The target was SdhE, an FAD assembly factor from Gammaproteobacteria: MDQREEWNRAKWASRRGLLELDLLLAPFVTEAFLELNAVLRQDYRELLFQDDQDLMEWIMGRSAITENRFLPVIEEIRRFHGIGA

The starting binder was a nanobody (VHH) of 125 residues: EVQLVESGGGLVQPGGSLTLSCAASGFIYKIIIMAWYRQAPGKKRELVAGIIKTGFAKYMDSVKGRFTISRDNAKNSVYLQMNSLRAEDTAVYYCATIYLGYDSSRGRYEVFDLWGQGTLVTVSS

Backbone model:
Amino acid sequence: MDQREEWNRAKWASRRGLLELDLLLAPFVTEAFLELNAVLRQDYRELLFQDDQDLMEWIMGRSAITENRFLPVIEEIRRFHGIGA
Amino acid sequence: EVQLVESGGGLVQPGGSLTLSCAASGFIYKIIIMAWYRQAPGKKRELVAGIIKTGFAKYMDSVKGRFTISRDNAKNSVYLQMNSLRAEDTAVYYCATIYLGYDSSRGRYEVFDLWGQGTLVTVSS
Repeated sequence: MDQREEWNRAKWASRRGLLELDLLLAPFVTEAFLELNAVLRQDYRELLFQDDQDLMEWIMGRSAITENRFLPVIEEIRRFHGIGA
Repeated sequence: EVQLVESGGGLVQPGGSLTLSCAASGFIYKIIIMAWYRQAPGKKRELVAGIIKTGFAKYMDSVKGRFTISRDNAKNSVYLQMNSLRAEDTAVYYCATIYLGYDSSRGRYEVFDLWGQGTLVTVSS
């Protein structure tokens, strides 16, 4: 997949009905997605199939994520917003 | 203890303007999101607008073009400029924040939600 097409699909999938989540994901995908390695970019795109409330709780650190493969990309989102170490 | 203090509510005629202000006080390591919510009688509380530290902002559809959220990072403050007010904008407006603070019971930084007590905006002729 062309990296520009991958980025466009990620940007579209990052638009959410929960506005709080939209505030977190839109700047991340715009400014940080292309700097991720290919594994993390794929994990981000797969993460976006999860429900908005689950995503919100995982990013905020209020619930344990159920699938460990998403931990690194959740940490990248958290780092972007200064939440994680 | 972290507190949010809202001000600026009141009675205004349709088409009028108000500016709401909210200041966070106490120790906050980092503010992640500041937002305004509103709740009209008999309605669910709804997010009106939110903003992150870089100035990136989002609005509910019904207020786009009429309301502007802004923040002063040095003062840990957020403002809501409300123009072209309508009767359906009548509500109690709540300032809210998602912030990173120190949790002494756990000995680490955690993400917290905090809500103000609310300020009433009434739009009536």

Residues are numbered sequentially along each chain, not by an antibody convention. All structures and changes in binding came from computer evaluation of predicted interfaces, and none was measured.

The site was largely helical. The target's Leu23, Leu24, Ala26 and Pro27 formed a nonpolar patch, covered by the binder's Ile33 from CDR1 and Ile52 and Phe56 from CDR2. Nearby, binder Lys58 formed a salt bridge with target Asp22, while the framework residues Tyr37 and Leu47 met the target around Leu19 and Glu20. In CDR1, Lys30 and Ile32 rested against target Gly82 and Ile83. In CDR3, Ile98 and Val111 lay against target Met60, and Asp113 paired with target Arg62.

The first mutant combined I98T and F112Y in CDR3 and ranked about level with the starting design, which was kept. Thr98 met target Met60 as isoleucine had, while Tyr112 gave up a marginal contact with target Arg62. Binder Ile33 also lost its packing against target Leu23, without an evident net cost.

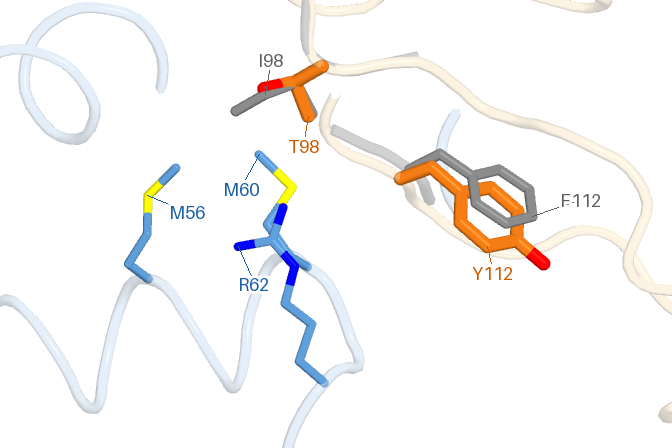
I98T and F112Y near target Met56, Met60 and Arg62, with old side chains in gray, new ones in orange and target residues in blue. Dashes in these pictures mark polar contacts in a single prediction; the discussion ignores those that don't recur across predictions.

The CDR2 replacement K58E was predicted to weaken binding and was discarded. Glutamate still lay against target Leu23, but exchanged lysine's salt bridge to Asp22 for one to the target's Arg15. The new pairing apparently did not compensate for losing the old one and placing a negative charge near Asp22.

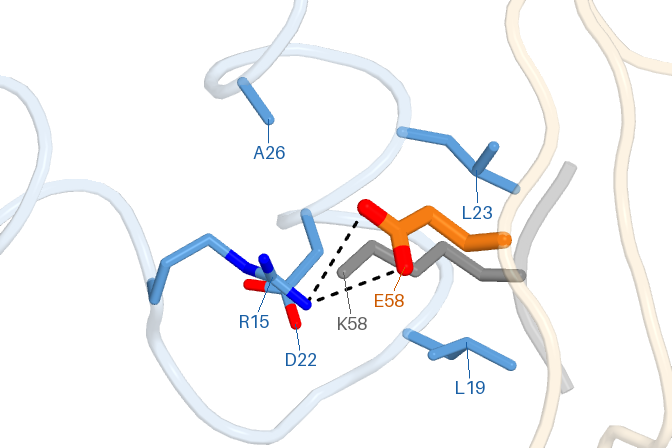
K58E with target Arg15, Asp22 and Leu23.

S105R, in CDR3, left predicted affinity about the same and was not adopted. Neither serine nor arginine made a lasting contact with the target. Binder Lys58 gained packing against target Leu19, but this brought no clear benefit.

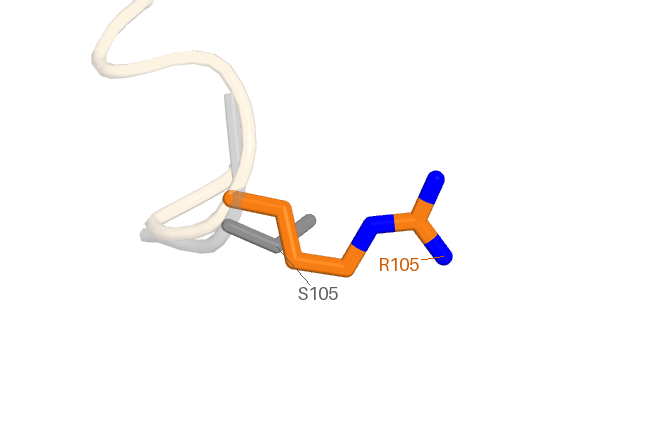
S105R, with no target residue close enough to be drawn.

A mutant carrying K30H in CDR1 and D103N in CDR3 was predicted to strengthen binding, and it became the best design so far. Where Lys30 had leaned on target Gly82, His30 formed a hydrogen bond to the backbone of target His81. Position 103 had no steady partner in either form. The contacts pointed to His30, although this mutant alone could not separate the two replacements.

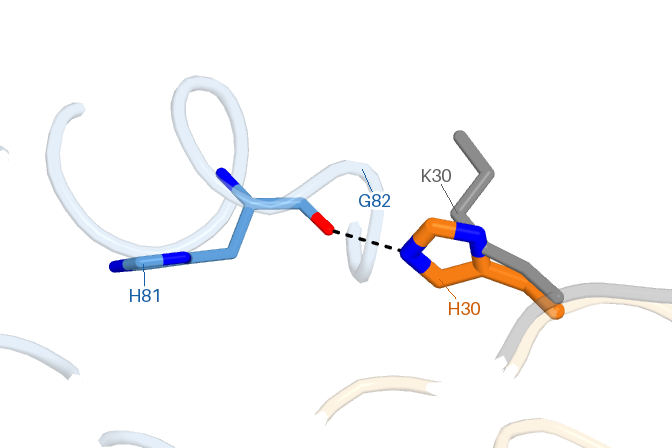
K30H beside target His81 and Gly82.

Y29A, in CDR1, was predicted to be harmless but offered no gain, so Tyr29 stayed. Although adjacent to binder His30, neither tyrosine nor alanine engaged the target consistently, which probably explained why a whole aromatic ring could be removed.

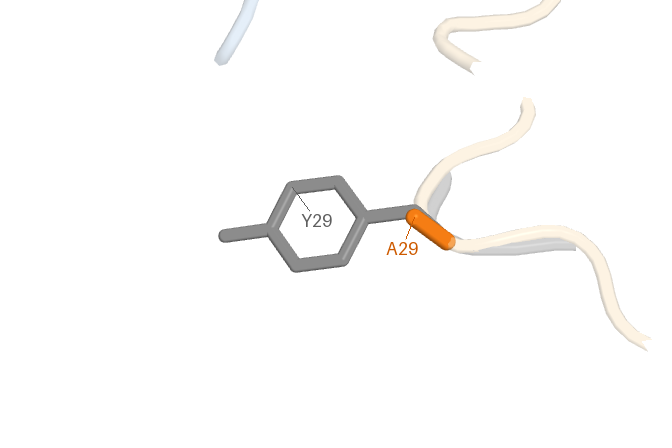
Y29A, with no target residue within drawing range.

Together, the CDR3 replacements I98D and V111M produced a large predicted loss and were rejected. Both original residues had lain against target Met60, and the mutant could not be placed on the target with confidence. A charge beside nonpolar methionine or a longer side chain at 111 might have been responsible, but neither could be singled out.

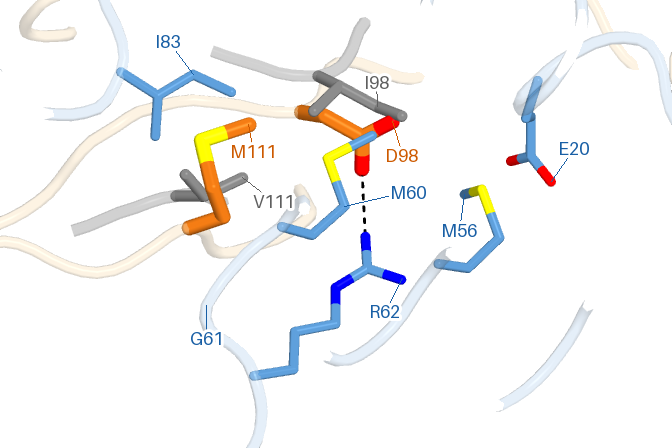
I98D and V111M with target Glu20, Met56, Met60, Arg62 and Ile83.

G50L, in CDR2, ranked far worse than the best design so far and was dropped. Gly50 had only grazed target Leu23, and with leucine no reliable binding arrangement emerged. Glycine has no side chain, so its value may have lain in leaving room for the target helix.

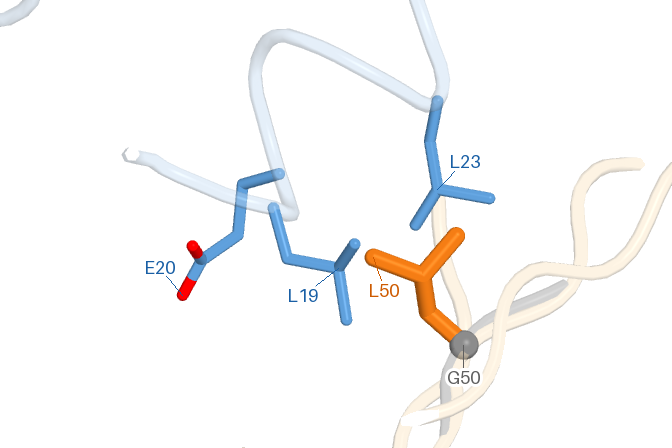
G50L laid onto the earlier design's pose, near target Leu19, Glu20 and Leu23.

Predicted affinity rose with K58R in CDR2, and the replacement was carried forward. In the model of the preceding design, Lys58 touched target Asp22 and Leu23 but lacked the salt bridge seen at the start. Arg58 made that bridge, kept the packing and also reached target Leu19. Its broad guanidinium group plausibly engaged the aspartate more readily than lysine's amine did.

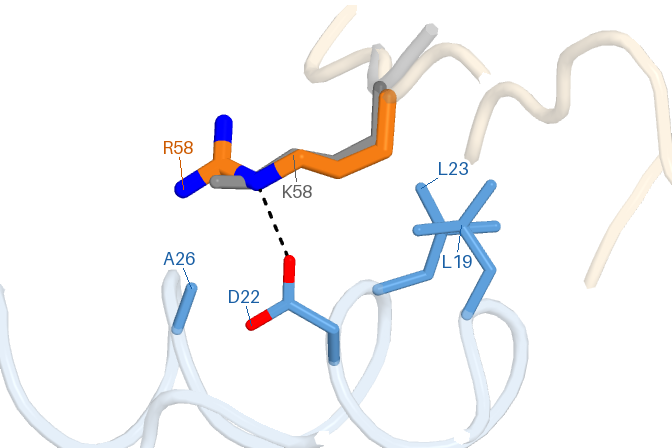
K58R among target Leu19, Asp22, Leu23 and Ala26.

I51F, also in CDR2, was predicted to be helpful and joined the best design so far. Like isoleucine, phenylalanine merely brushed target Leu23, so direct contact did not explain the gain. Binder Tyr37 acquired packing against target Glu20, suggesting that the larger residue may have acted indirectly by adjusting the nanobody's binding face.

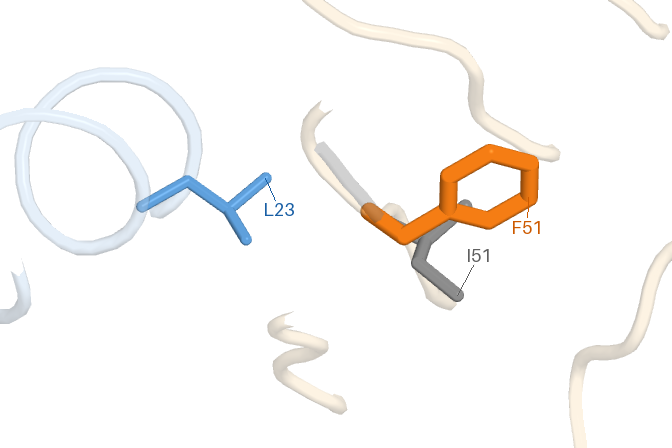
I51F near target Leu23.

With V111Y in CDR3, predicted affinity fell sharply, and valine was retained. Tyrosine preserved the contact with target Met60, reached target Ile83 and hydrogen-bonded to the backbone of target Gly84. However, binder His30 lost its hydrogen bond to target His81. The bulky ring may have disturbed the target's C-terminal segment, at a cost that the added contacts did not repay.

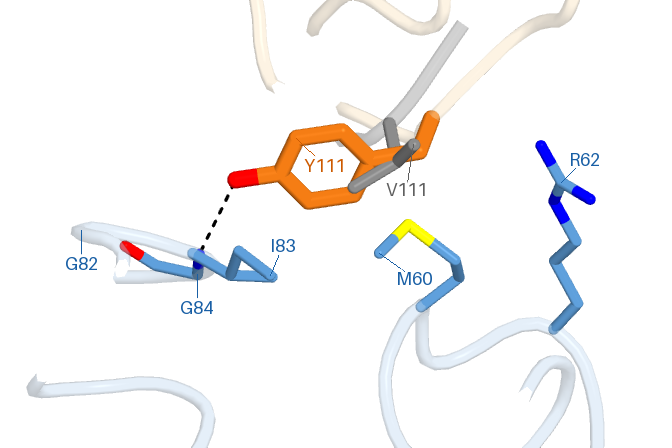
V111Y with target Met60, Ile83 and Gly84.

The CDR2 replacement G50R was predicted to be very harmful and was set aside. In place of glycine's light touch on target Leu23, there was no dependable model of the complex. Since nonpolar leucine and charged arginine had fared alike here, lack of space seemed a likelier cause than polarity.

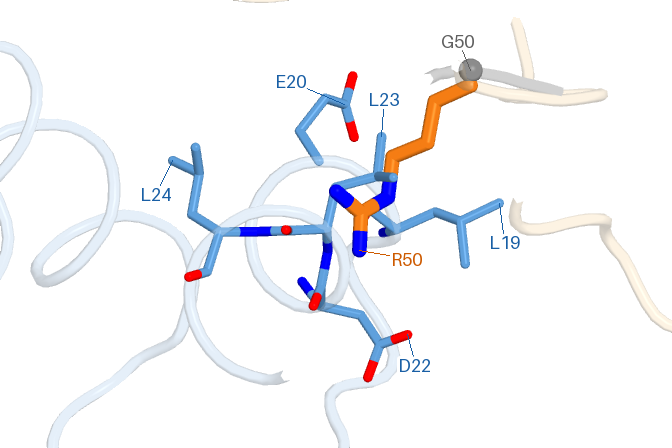
G50R superimposed on the earlier design's pose, with target Leu19, Glu20, Asp22, Leu23 and Leu24.

R58N, in CDR2, brought a predicted loss, so arginine remained. Asparagine still met target Leu23, but this shorter, neutral side chain could not form the salt bridge with target Asp22. Renewed packing between binder Ile98 and target Met60 evidently did not make up the difference.

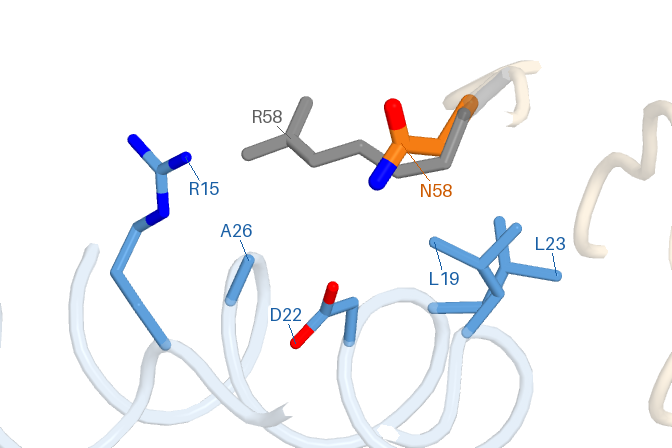
R58N beside target Leu19, Asp22 and Leu23.

The CDR1 reversion H30K ranked worse and was not kept. Histidine had hydrogen-bonded to the backbone of target His81 and rested against Gly82, whereas lysine only skimmed that glycine. Because binder Asn103 was unchanged, this mutant isolated position 30 and supported the idea that histidine had contributed to the earlier paired gain.

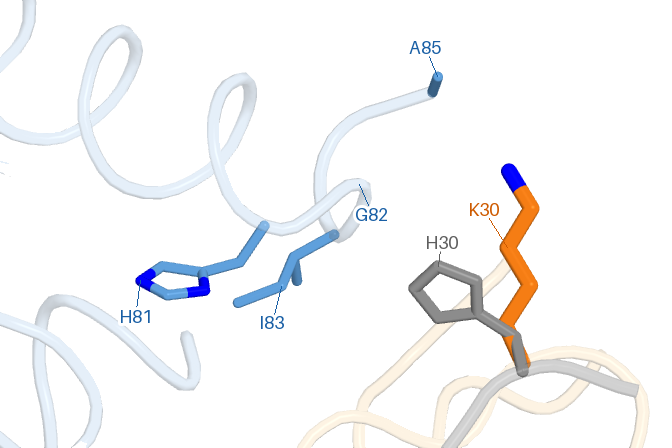
H30K with target His81, Gly82, Ile83 and Ala85.

Combining the reversions H30K and R58K was predicted to weaken binding greatly, and neither was adopted. Lys30 traded histidine's contacts for a hydrogen bond to the backbone of target Gly82. Lys58 kept the salt bridge to target Asp22 and lay against target Leu19 and Leu23, so the contacts did not explain the size of the loss. Still, the drop exceeded that of H30K alone, consistent with a preference for arginine at 58.

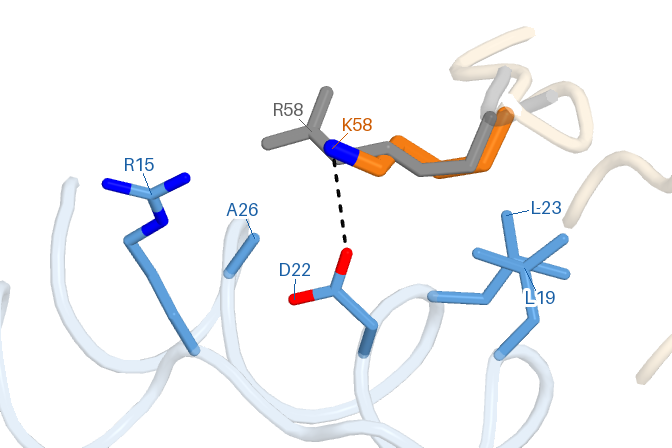
R58K near target Leu19, Asp22 and Leu23.

A mutant with Y59V in CDR2 and D113Q in CDR3 ranked worse than the best design so far and was discarded. Position 59 stayed at the fringe of target Leu19, but neutral Gln113 scarcely reached target Arg62, with which aspartate had formed a salt bridge. The hydrogen bond from binder His30 to target His81 also disappeared. Losing these polar interactions was a plausible cause, though the effects of the two replacements could not be separated.

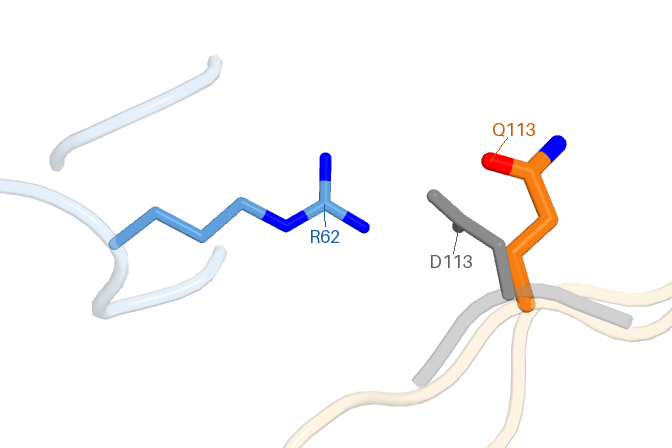
D113Q beside target Arg62.

On its own, F112Y in CDR3 made little difference to predicted binding, and phenylalanine stayed. Either ring made only glancing contact with target Arg62, so the added hydroxyl apparently found no useful partner.

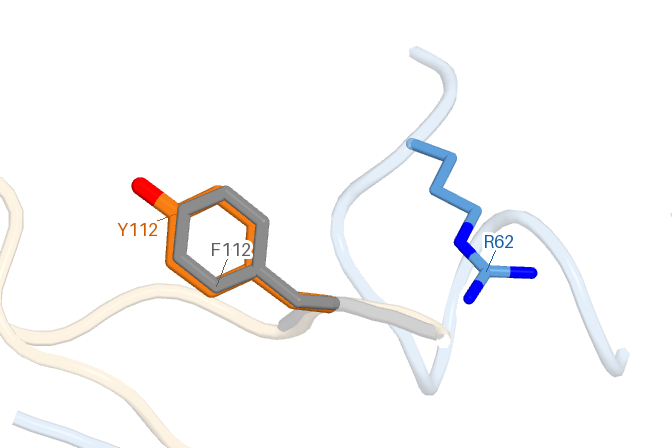
F112Y near target Arg62.

Predicted affinity fell with R58G in CDR2, which was rejected. Removing the side chain abolished the salt bridge to target Asp22 and left only faint contact with target Leu19 and Leu23, although binder Ile98 again settled against target Met60. Glutamate, asparagine and glycine had now all lost ground at this position, which argued for the value of a long, positive side chain.

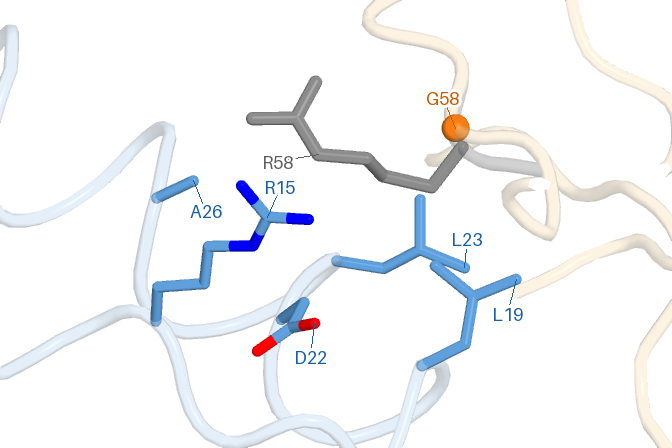
R58G with target Leu19, Asp22 and Leu23.

I32L, in CDR1, was predicted to be harmful, and isoleucine was retained. Leucine kept the contact with target Ile83 and added one with target Met60, so no missing contact accounted for the result. The two side chains differ in where they branch, and isoleucine's shape may simply have fitted better.

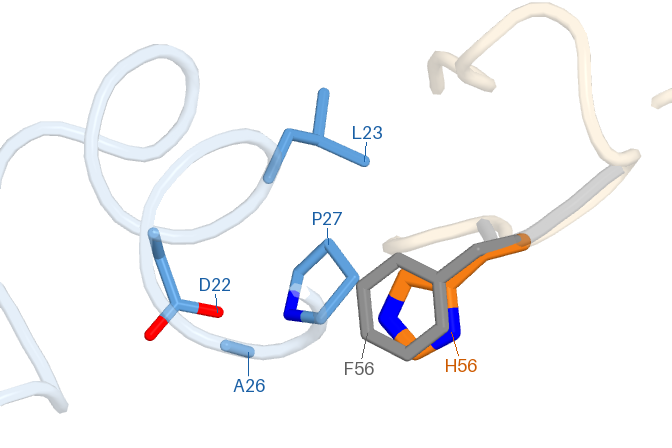
F56H among target Asp22, Leu23, Ala26 and Pro27.



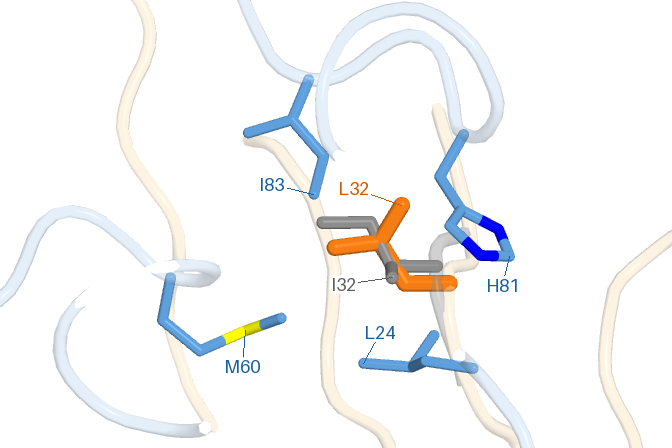
I32L with target Leu24, Met60, His81 and Ile83.

Just before I32L, the CDR2 replacement F56H had produced a large predicted loss and had been discarded. Phenylalanine spanned target Leu23, Ala26 and Pro27, whereas histidine reached only Pro27. The smaller, more polar ring was probably a poor cover for this nonpolar stretch of helix.

The best design overall carried K30H, I51F, K58R and D103N, had a confidently modelled interface and ranked far better than the start: EVQLVESGGGLVQPGGSLTLSCAASGFIYHIIIMAWYRQAPGKKRELVAGFIKTGFARYMDSVKGRFTISRDNAKNSVYLQMNSLRAEDTAVYYCATIYLGYNSSRGRYEVFDLWGQGTLVTVSS

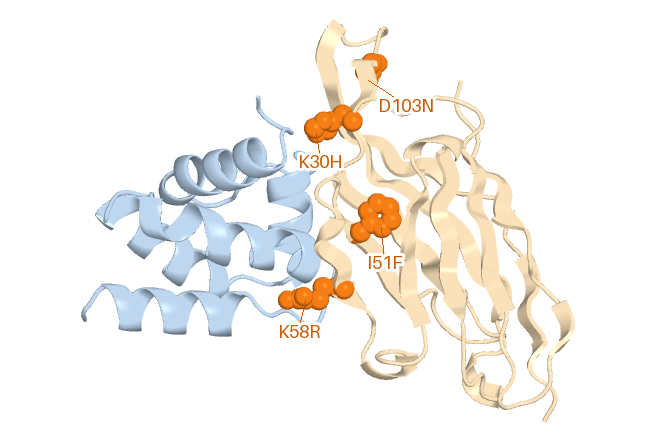
The whole final complex, with the target in pale blue, the binder in pale orange and the side chains that differ from the start as orange spheres.

Against this target, the predictions favored a nonpolar cover for the helical patch from Leu23 to Pro27, supplied by binder Ile33, Ile52 and Phe56, with phenylalanine much preferred to histidine at 56. Beside that patch they favored Arg58, a long positive side chain facing target Asp22, while framework Tyr37 and Leu47, never varied, met the target around Leu19 and Glu20. At the target's C-terminal loop, the preferred binder residues were His30 for a backbone hydrogen bond and Ile32 for packing. Compact Val111 suited target Met60, and acidic Asp113 appeared to suit target Arg62, although it was never changed alone. Binder Phe51 was also favored, probably for an indirect effect, whereas Asn103 had no demonstrated role.

The predictions argued against large side chains at binder position 50, a bulky ring at 111, neutral or acidic residues at 58, and the pairing of Asp98 with Met111. The replacements tried at 29, 105 and 112 mattered little. Added contacts alone did not ensure a predicted gain, and the favored binder matched the shape and charge of the site while preserving the interactions around it.